Target, a bacterial clan AA aspartic protease: MGLIYADIELANAKNGSLKSMVVKALVDTGAMTLCIPEHIAIQLQLQEIDKREVTAADERRHVVPYVGPVQIKFANRTCFTGALVIGESVLLGAVPMEDMDLVISPSGQTVTVNPKSPNIPSVVVK

Starting design, a 64-residue minibinder: RIRLNYSEEDTREEFRLMAEVAEAMLASGEFESLEEVLDWFRRNMAMPPERFARLEDFLRREFQ

Predicted starting complex, target first:
């Protein structure tokens, strides 16, 4: 399976007057959360929540900023999450994928909204 | 295939972030109550229903 990308919109969830950014994110379900480069965190004026220790691809351990809340939009879906400030690419991790009910298409090349719930927001079912 | 097992720590962290978002939405003046914010979340997010119910309970306690 090759590399899978999705165009997502990122915004500062606490400052709606700031312009959002559309970015090309690499889908990486091995990552649990959203990861963003420093320049995106700065441009969105995201506040640091705390620091996190992560193991990078070179197996070095890093203490990196964890920032947010970030609003992510894809198609008609929204979620809110924090983001790790690390690396040079936006990584779309497992949590935002599940929170927005996104799936990898049958071809394995794109991200789509789950076809079982295409245009209906979640509702509480008892 | 994506299957997620949320830890309780991850859930508390997410819920705390959601409280900050709700507070900002109320402070904006566009929402009159937490119940209006919860209604917006329900209509605009795809969070699993059982997880959303837990979020509702958490936020209602936080904003009492």
């Amino acid at each position: 399976m090759g590399l899978i990308y999705a165009d997502i919109e990122l915004a500062n969830a606490k400052n709606g007057s700031l312009k959002s950014m559309v970015v090309k994110a690499l889908v990486d379900t091995g990552a649990m959360t959203l990861c963003i480069p420093e320049h995106i965190a700065i441009q969105l004026q995201l506040q640091e929540i705390d620091k996190r220790e992560v193991t990078a691809a070179d197996e070095r351990r890093h203490v990196v900023p964890y920032v947010g809340p970030v609003q992510i939009k894809f198609a008609n879906r929204t979620c809110f999450t924090g983001a790790l400030v690390i690396g040079e690419s936006v990584l779309l991790g497992a949590v935002p994928m599940e929170d927005m009910d996104l799936v990898i298409s049958p071809s394995g090349q794109t991200v789509t909204v789950n076809p079982k719930s295409p245009n209906i927001p979640s509702v509480v079912v008892k | 295939r994506i299957r997620l097992n949320y830890s309780e720590e991850d859930t508390r962290e997410e819920f705390r972030l959601m409280a900050e978002v709700a507070e900002a939405m109320l402070a904006s003046g566009e929402f009159e109550s937490l119940e209006e914010v919860l209604d917006w979340f329900r209509r605009n997010m795809a969070m699993p229903p059982e997880r959303f119910a837990r979020l509702e309970d958490f936020l209602r306690r936080e904003f009492q």

The site on the target centres on a strand carrying Thr78, Phe80 and Thr81. Ile49, Pro69 and the positively charged Lys14 and Arg52 meet the binder's first helix, while a helical stretch of the target presents Val95 and the acidic Glu98 and Asp99. All structures and binding outcomes here are computed, not measured.

Step 1 makes two changes in the binder, Met45→Ile and Pro49→Leu, and the modelled interaction gets much weaker. In its loop, Ile45 keeps methionine's contact with target Phe80 and adds Thr78, while Leu49 has no steady partner. The binder shifts, however, and its Phe41 leaves target Phe80. The starting design remains the current lead.

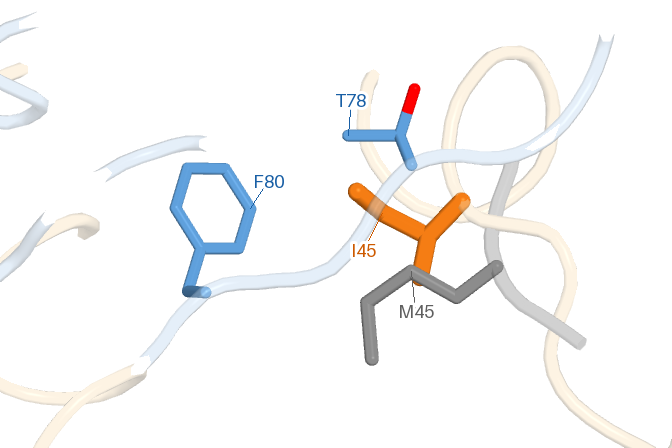
Met45→Ile beside target Thr78 and Phe80, with the old side chain gray, the new one orange and target residues blue. In every panel, a dashed line is a polar contact in that particular model; a bond that most other predictions lack is treated as absent in the text.

Step 2, Glu14→Asp, Ala24→Phe and Met45→Phe, scores below the current lead. Asp14 trades an acidic neighbour, target Asp99, for a salt bridge to Arg52 and a hydrogen bond to Tyr66. Phe24 still meets target Lys14, and Phe45 spreads across Thr78 to Phe80. These apparent gains may be outweighed by a shift that separates binder Tyr6 and Phe41 from target Asp99 and Phe80, respectively.

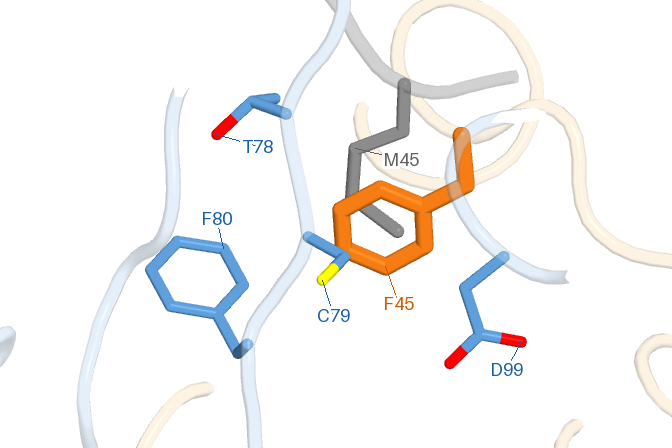
Met45→Phe with target Thr78, Cys79, Phe80 and Asp99.

With Ala24→Asp, Arg42→Pro and Ala46→Pro, step 3 comes out far behind in the prediction. The model cannot place this binder reliably, so its contacts are unknown. Proline lacks the backbone NH that helices rely on and may disrupt the second helix at position 42.

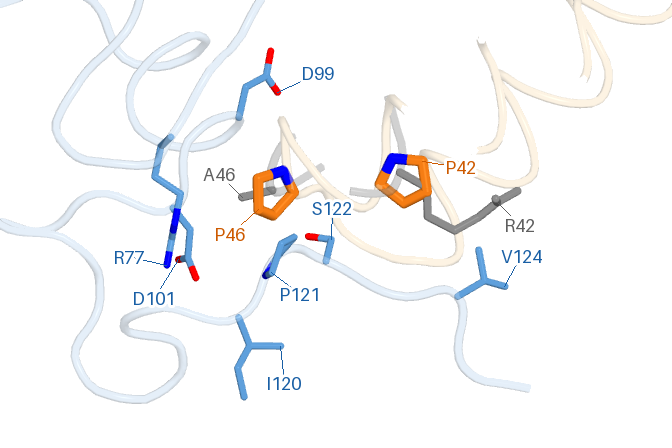
Ala46→Pro and Arg42→Pro laid onto the earlier pose, near target Arg77, Asp99 and Val124.

Step 4 combines Arg43→Leu, Met45→Ile and Ala46→Asp and is less likely to bind, by the model. Leu43 stays peripheral, and Ile45 keeps target Phe80. Asp46 gains hydrogen bonds to the backbone of target Thr78 but gives up alanine's contact with Met100, and binder Phe41 again leaves target Phe80. The lost nonpolar contacts may matter more.

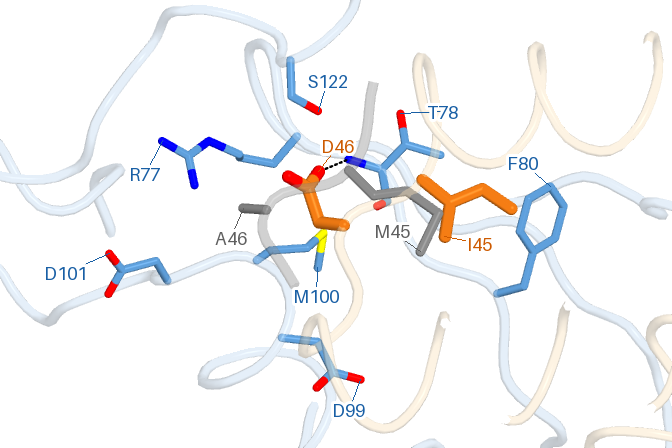
Ala46→Asp and Met45→Ile near target Arg77, Thr78, Phe80 and Met100.

Step 5 brings Ile2→Leu, Glu14→His and Met18→Tyr, and the modelled interaction gets stronger. On the first helix, Glu14 had placed a negative charge near target Asp99; histidine hydrogen-bonds to it instead and rests against Thr81 and Val95. Tyr18 keeps contact with target Phe80 and adds hydrogen bonds to its backbone and to Asp99. Leu2 picks up target Ala94. Replacing repulsion with hydrogen bonds plausibly helps, though no change is isolated. All three enter the current lead.

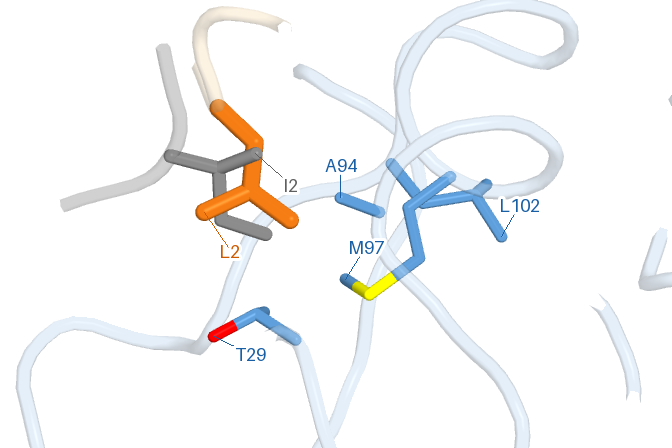
Ile2→Leu among target Thr29, Ala94, Met97 and Leu102.

Tyr18→Lys and Glu20→Ile put step 6 far below the current lead. Lys18 forms a salt bridge with target Asp99 but loses the ring's packing against Phe80. Ile20 abandons a salt bridge to target Lys14 and lies by Ile49, Asp50 and Tyr66 as the binder moves. The new charge pair seems a poor substitute.

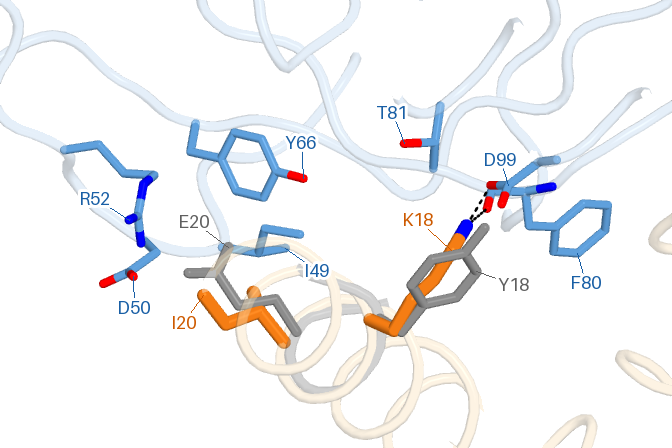
Tyr18→Lys and Glu20→Ile near target Ile49, Phe80 and Asp99, with the old binder laid onto the new pose.

Step 7, Leu4→Val and Glu20→Met, comes out ahead in the prediction. In the N-terminal loop, Val4 keeps target Ala94 and Val95 and adds Met32 and Glu98. Met20 stays on target Pro69, a suitably nonpolar partner, without the Lys14 salt bridge, which therefore appears dispensable. Both changes carry forward.

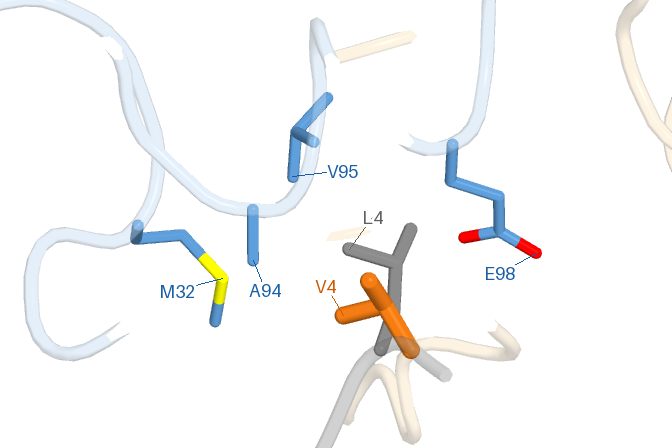
Leu4→Val with target Met32, Ala94, Val95 and Glu98.

In step 8, His14→Arg and Leu38→Ile weaken the modelled interaction. Arg14 keeps target Val95 and turns the hydrogen bond to Asp99 into a salt bridge, while position 38 stays off the interface. Binder Leu2 loses target Met97, but the contacts offer no clear explanation.

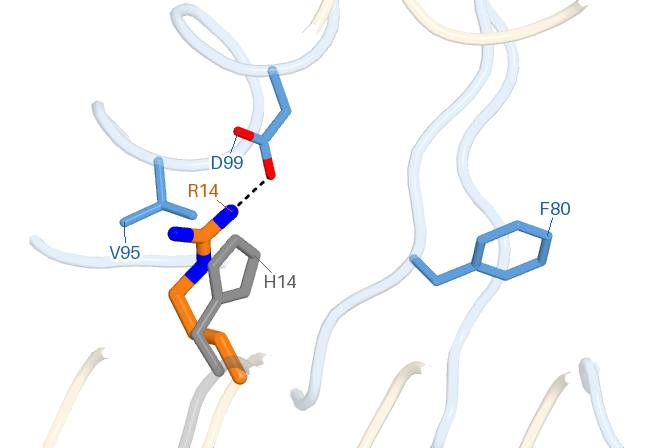
His14→Arg beside target Phe80, Val95 and Asp99.

Step 9 tries Val21→Phe and Arg51→Lys and scores far below the current lead. Lys51 pairs with target Glu98 as well as Asp99. Phe21 keeps target Phe80 but swaps Pro69 for Ala13, and the binder shifts, losing contacts at its Leu2 and Val4. The ring may be too large for this spot on the first helix.

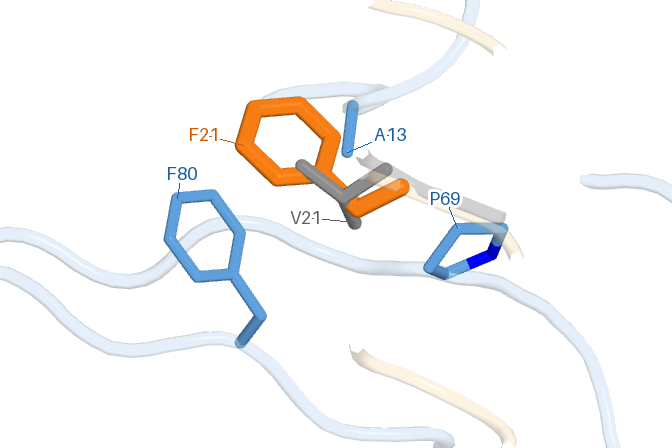
Val21→Phe with target Ala13, Pro69 and Phe80.

With Tyr18→Trp and Val21→Tyr, step 10 is much less likely to bind, by the model. Trp18 retains the hydrogen bond to the backbone of target Phe80, but Tyr21 loses target Pro69. The binder settles differently, its Leu2 and Val4 leaving target Ala94. Crowding is again a reasonable guess.

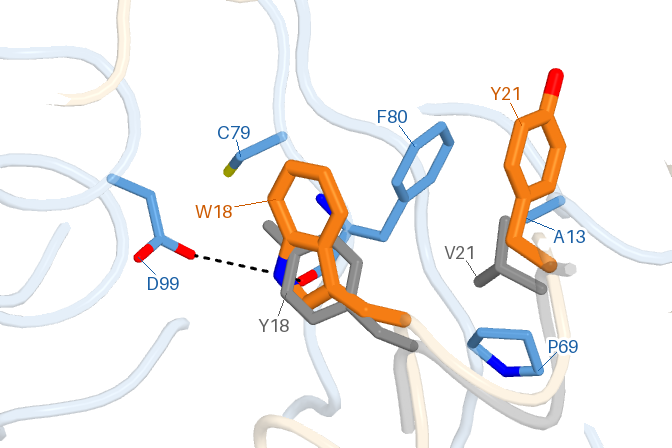
Tyr18→Trp and Val21→Tyr near target Pro69, Cys79 and Phe80.

Step 11, Val21→Ala and Ala46→Gly, scores above the current lead. Ala21 touches only target Phe80, and Gly46 sheds target Arg77 and Met100 while keeping its backbone hydrogen bond to Asp99. Binder His14 regains target Thr81, and Tyr18 regains its hydrogen bond to target Asp99. Smaller residues may let these neighbours seat better. This becomes the current lead.

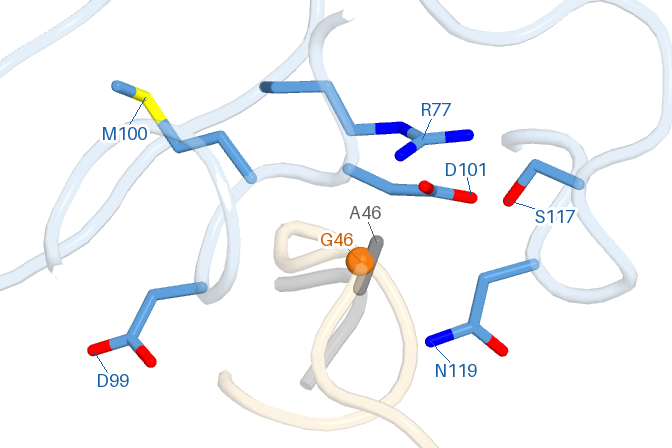
Ala46→Gly near target Arg77, Asp99 and Met100.

Arg3→His, Met45→Thr and Glu62→Arg leave the prediction about level in step 12. His3 grazes target Glu98, and position 62 has no steady contact either way. Thr45 exchanges a backbone hydrogen bond to target Asn119 for glancing contacts. None of these side chains seems to contribute much, and the changes are dropped.

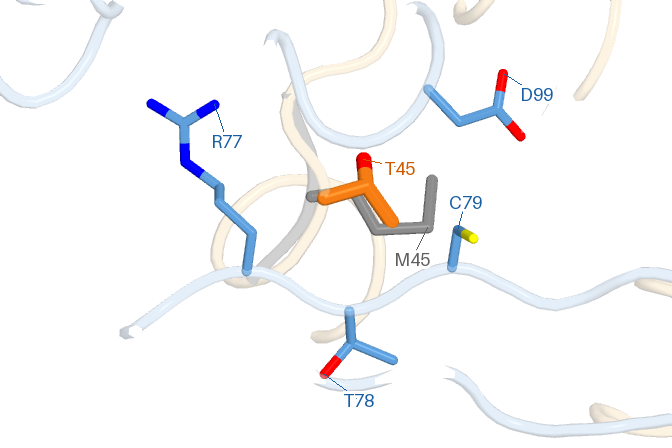
Met45→Thr with target Arg77, Thr78, Cys79 and Asp99.

Step 13 introduces Arg42→Asn, Met45→Tyr and Met47→Lys, and the modelled interaction gets far weaker. Lys47 keeps methionine's contacts with target Asp99 and adds a salt bridge. Tyr45 also leans on that aspartate, while binder positions 42 and 45 lose target Asn119. These contacts do not explain so large a fall.

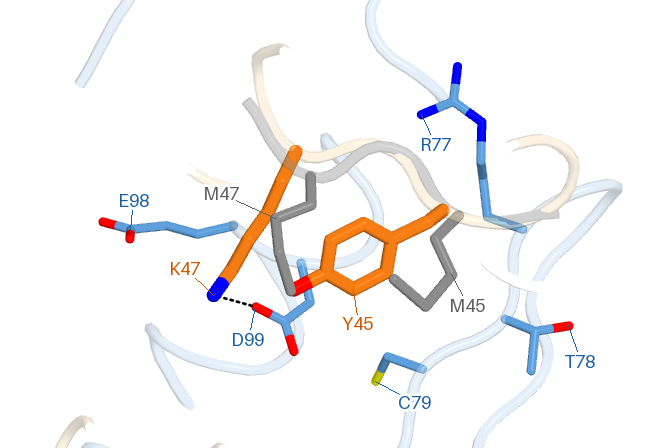
Met45→Tyr and Met47→Lys near target Arg77, Glu98 and Asp99.

Step 14, Glu32→Arg and Met45→Thr, scores about even with the current lead, which stays. Position 32 has no steady partner, and Thr45 keeps the hydrogen bond to target Asn119, which uses the binder's backbone and so need not depend on methionine.

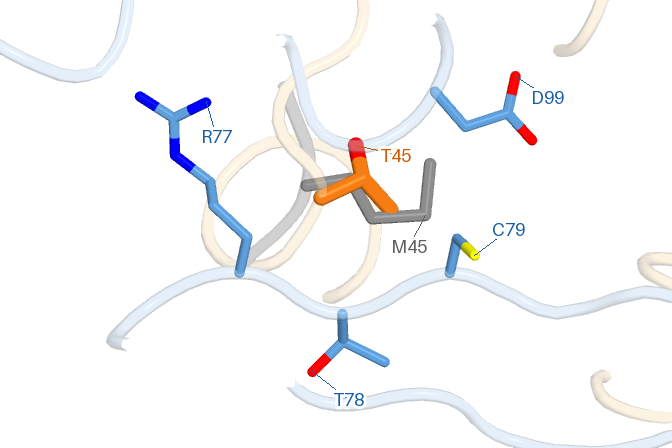
Met45→Thr beside target Arg77, Thr78, Cys79 and Asp99.

Pairing Tyr18→Ile with Met45→Thr, step 15 comes out behind in the prediction. Ile18 only brushes target Phe80 and makes neither of tyrosine's hydrogen bonds, and binder His14 loses target Thr81 and Val95. Since Thr45 is tolerated in steps 12 and 14, losing the ring at position 18 is the likelier cause.

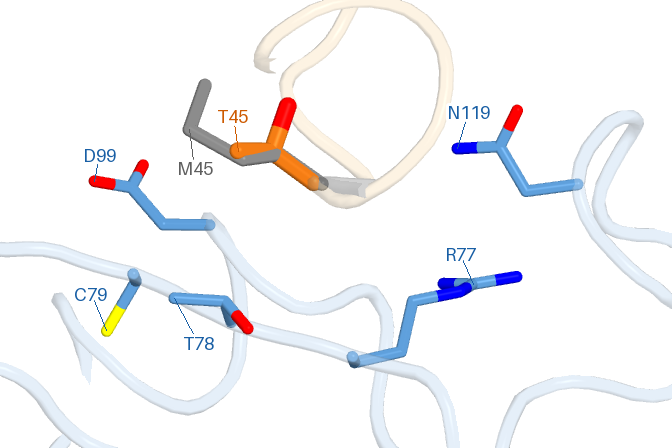
Met45→Thr near target Arg77, Thr78, Asp99 and Asn119.

Step 16 makes Leu17→Phe and Ala21→Leu and scores far below the current lead. Phe17 gains target Phe80 but loses leucine's reach to Ile49, Tyr66 and Gly68, while Leu21 stays on target Phe80. The binder moves, and its Trp40 and Asn44 part from target Thr78. Added bulk on this helix face probably displaces it.

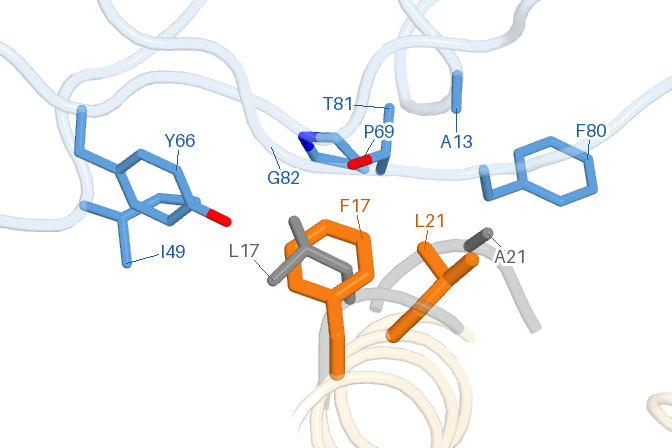
Leu17→Phe and Ala21→Leu among target Ile49, Tyr66, Pro69 and Phe80.

After Tyr6→Phe and Met47→Leu in step 17, the modelled interaction is essentially unchanged. Phe6 holds target Val95 but not Met32, and Leu47 still lies against target Asp99 without the backbone hydrogen bond. Similar side chains apparently preserve enough packing. The current lead stands.

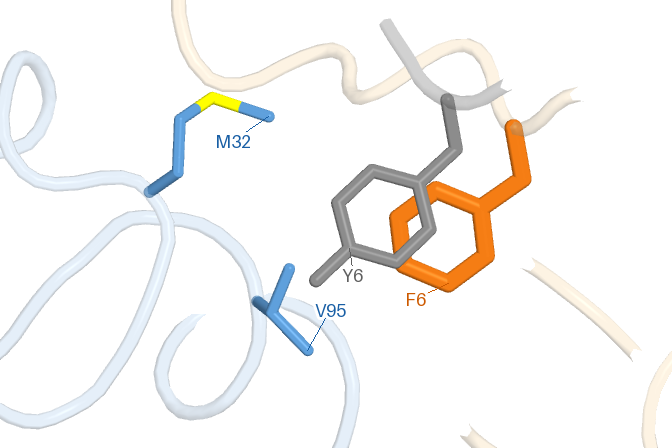
Tyr6→Phe with target Met32 and Val95.

Step 18, Leu17→Ile and Tyr18→Phe, is about as likely to bind as the current lead, by the model, and is not adopted. Ile17 covers a narrower patch that still includes target Pro69, Thr81 and Gly82. Phe18 loses both hydrogen bonds yet stays against target Phe80. Set beside step 15, this suggests that the ring matters more than its hydroxyl.

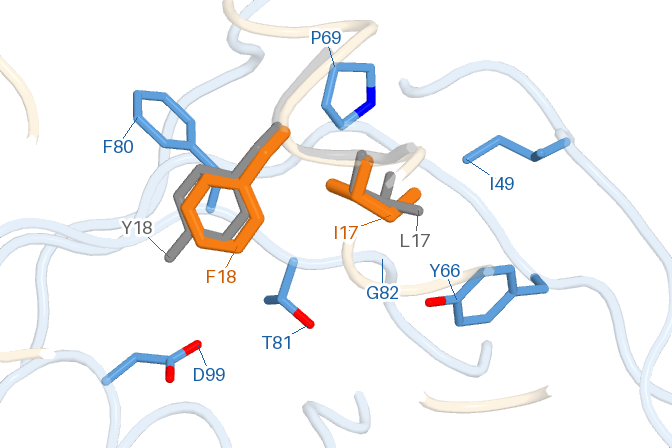
Leu17→Ile and Tyr18→Phe near target Pro69, Phe80, Thr81 and Asp99.

The best design is that of step 11, far ahead of the start in the prediction. It carries Ile2→Leu, Leu4→Val, Glu14→His, Met18→Tyr, Glu20→Met, Val21→Ala and Ala46→Gly.

Final sequence: RLRVNYSEEDTREHFRLYAMAAEAMLASGEFESLEEVLDWFRRNMGMPPERFARLEDFLRREFQ

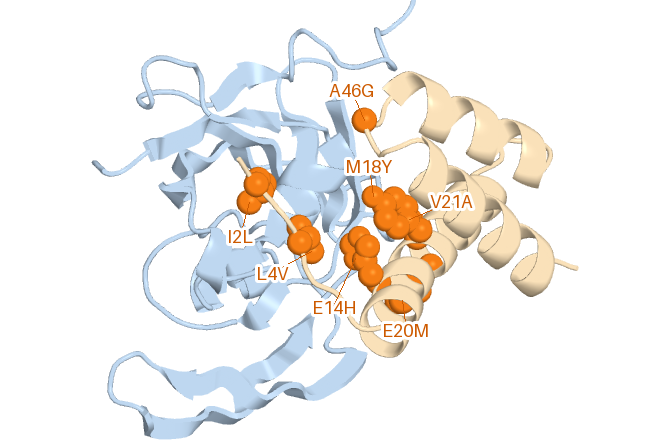
The final complex, with the target pale blue, the binder pale orange and side chains that differ from the start as orange spheres.

The predictions favor a binder whose first helix fits closely over target Pro69 and Phe80. On the binder, that means leucine or isoleucine at 17, tyrosine or phenylalanine at 18, methionine at 20 and a small residue at 21, with histidine rather than an acid at 14, facing target Asp99. Binder Val4 and an aromatic residue at 6 cover the nonpolar patch around target Val95. Binder Trp40 and Phe41 also enclose target Phe80, while the backbone of binder Gly46 and the charge of Arg51 engage target Asp99. Several of these preferences rest on changes made together.

The predictions disfavor designs with bulky residues at 21, lysine or isoleucine at 18, or prolines at 42 and 46. Extra salt bridges to target Glu98 or Asp99 bring no predicted gain in the combinations tried, and every variant that shifts the binder on the site falls behind.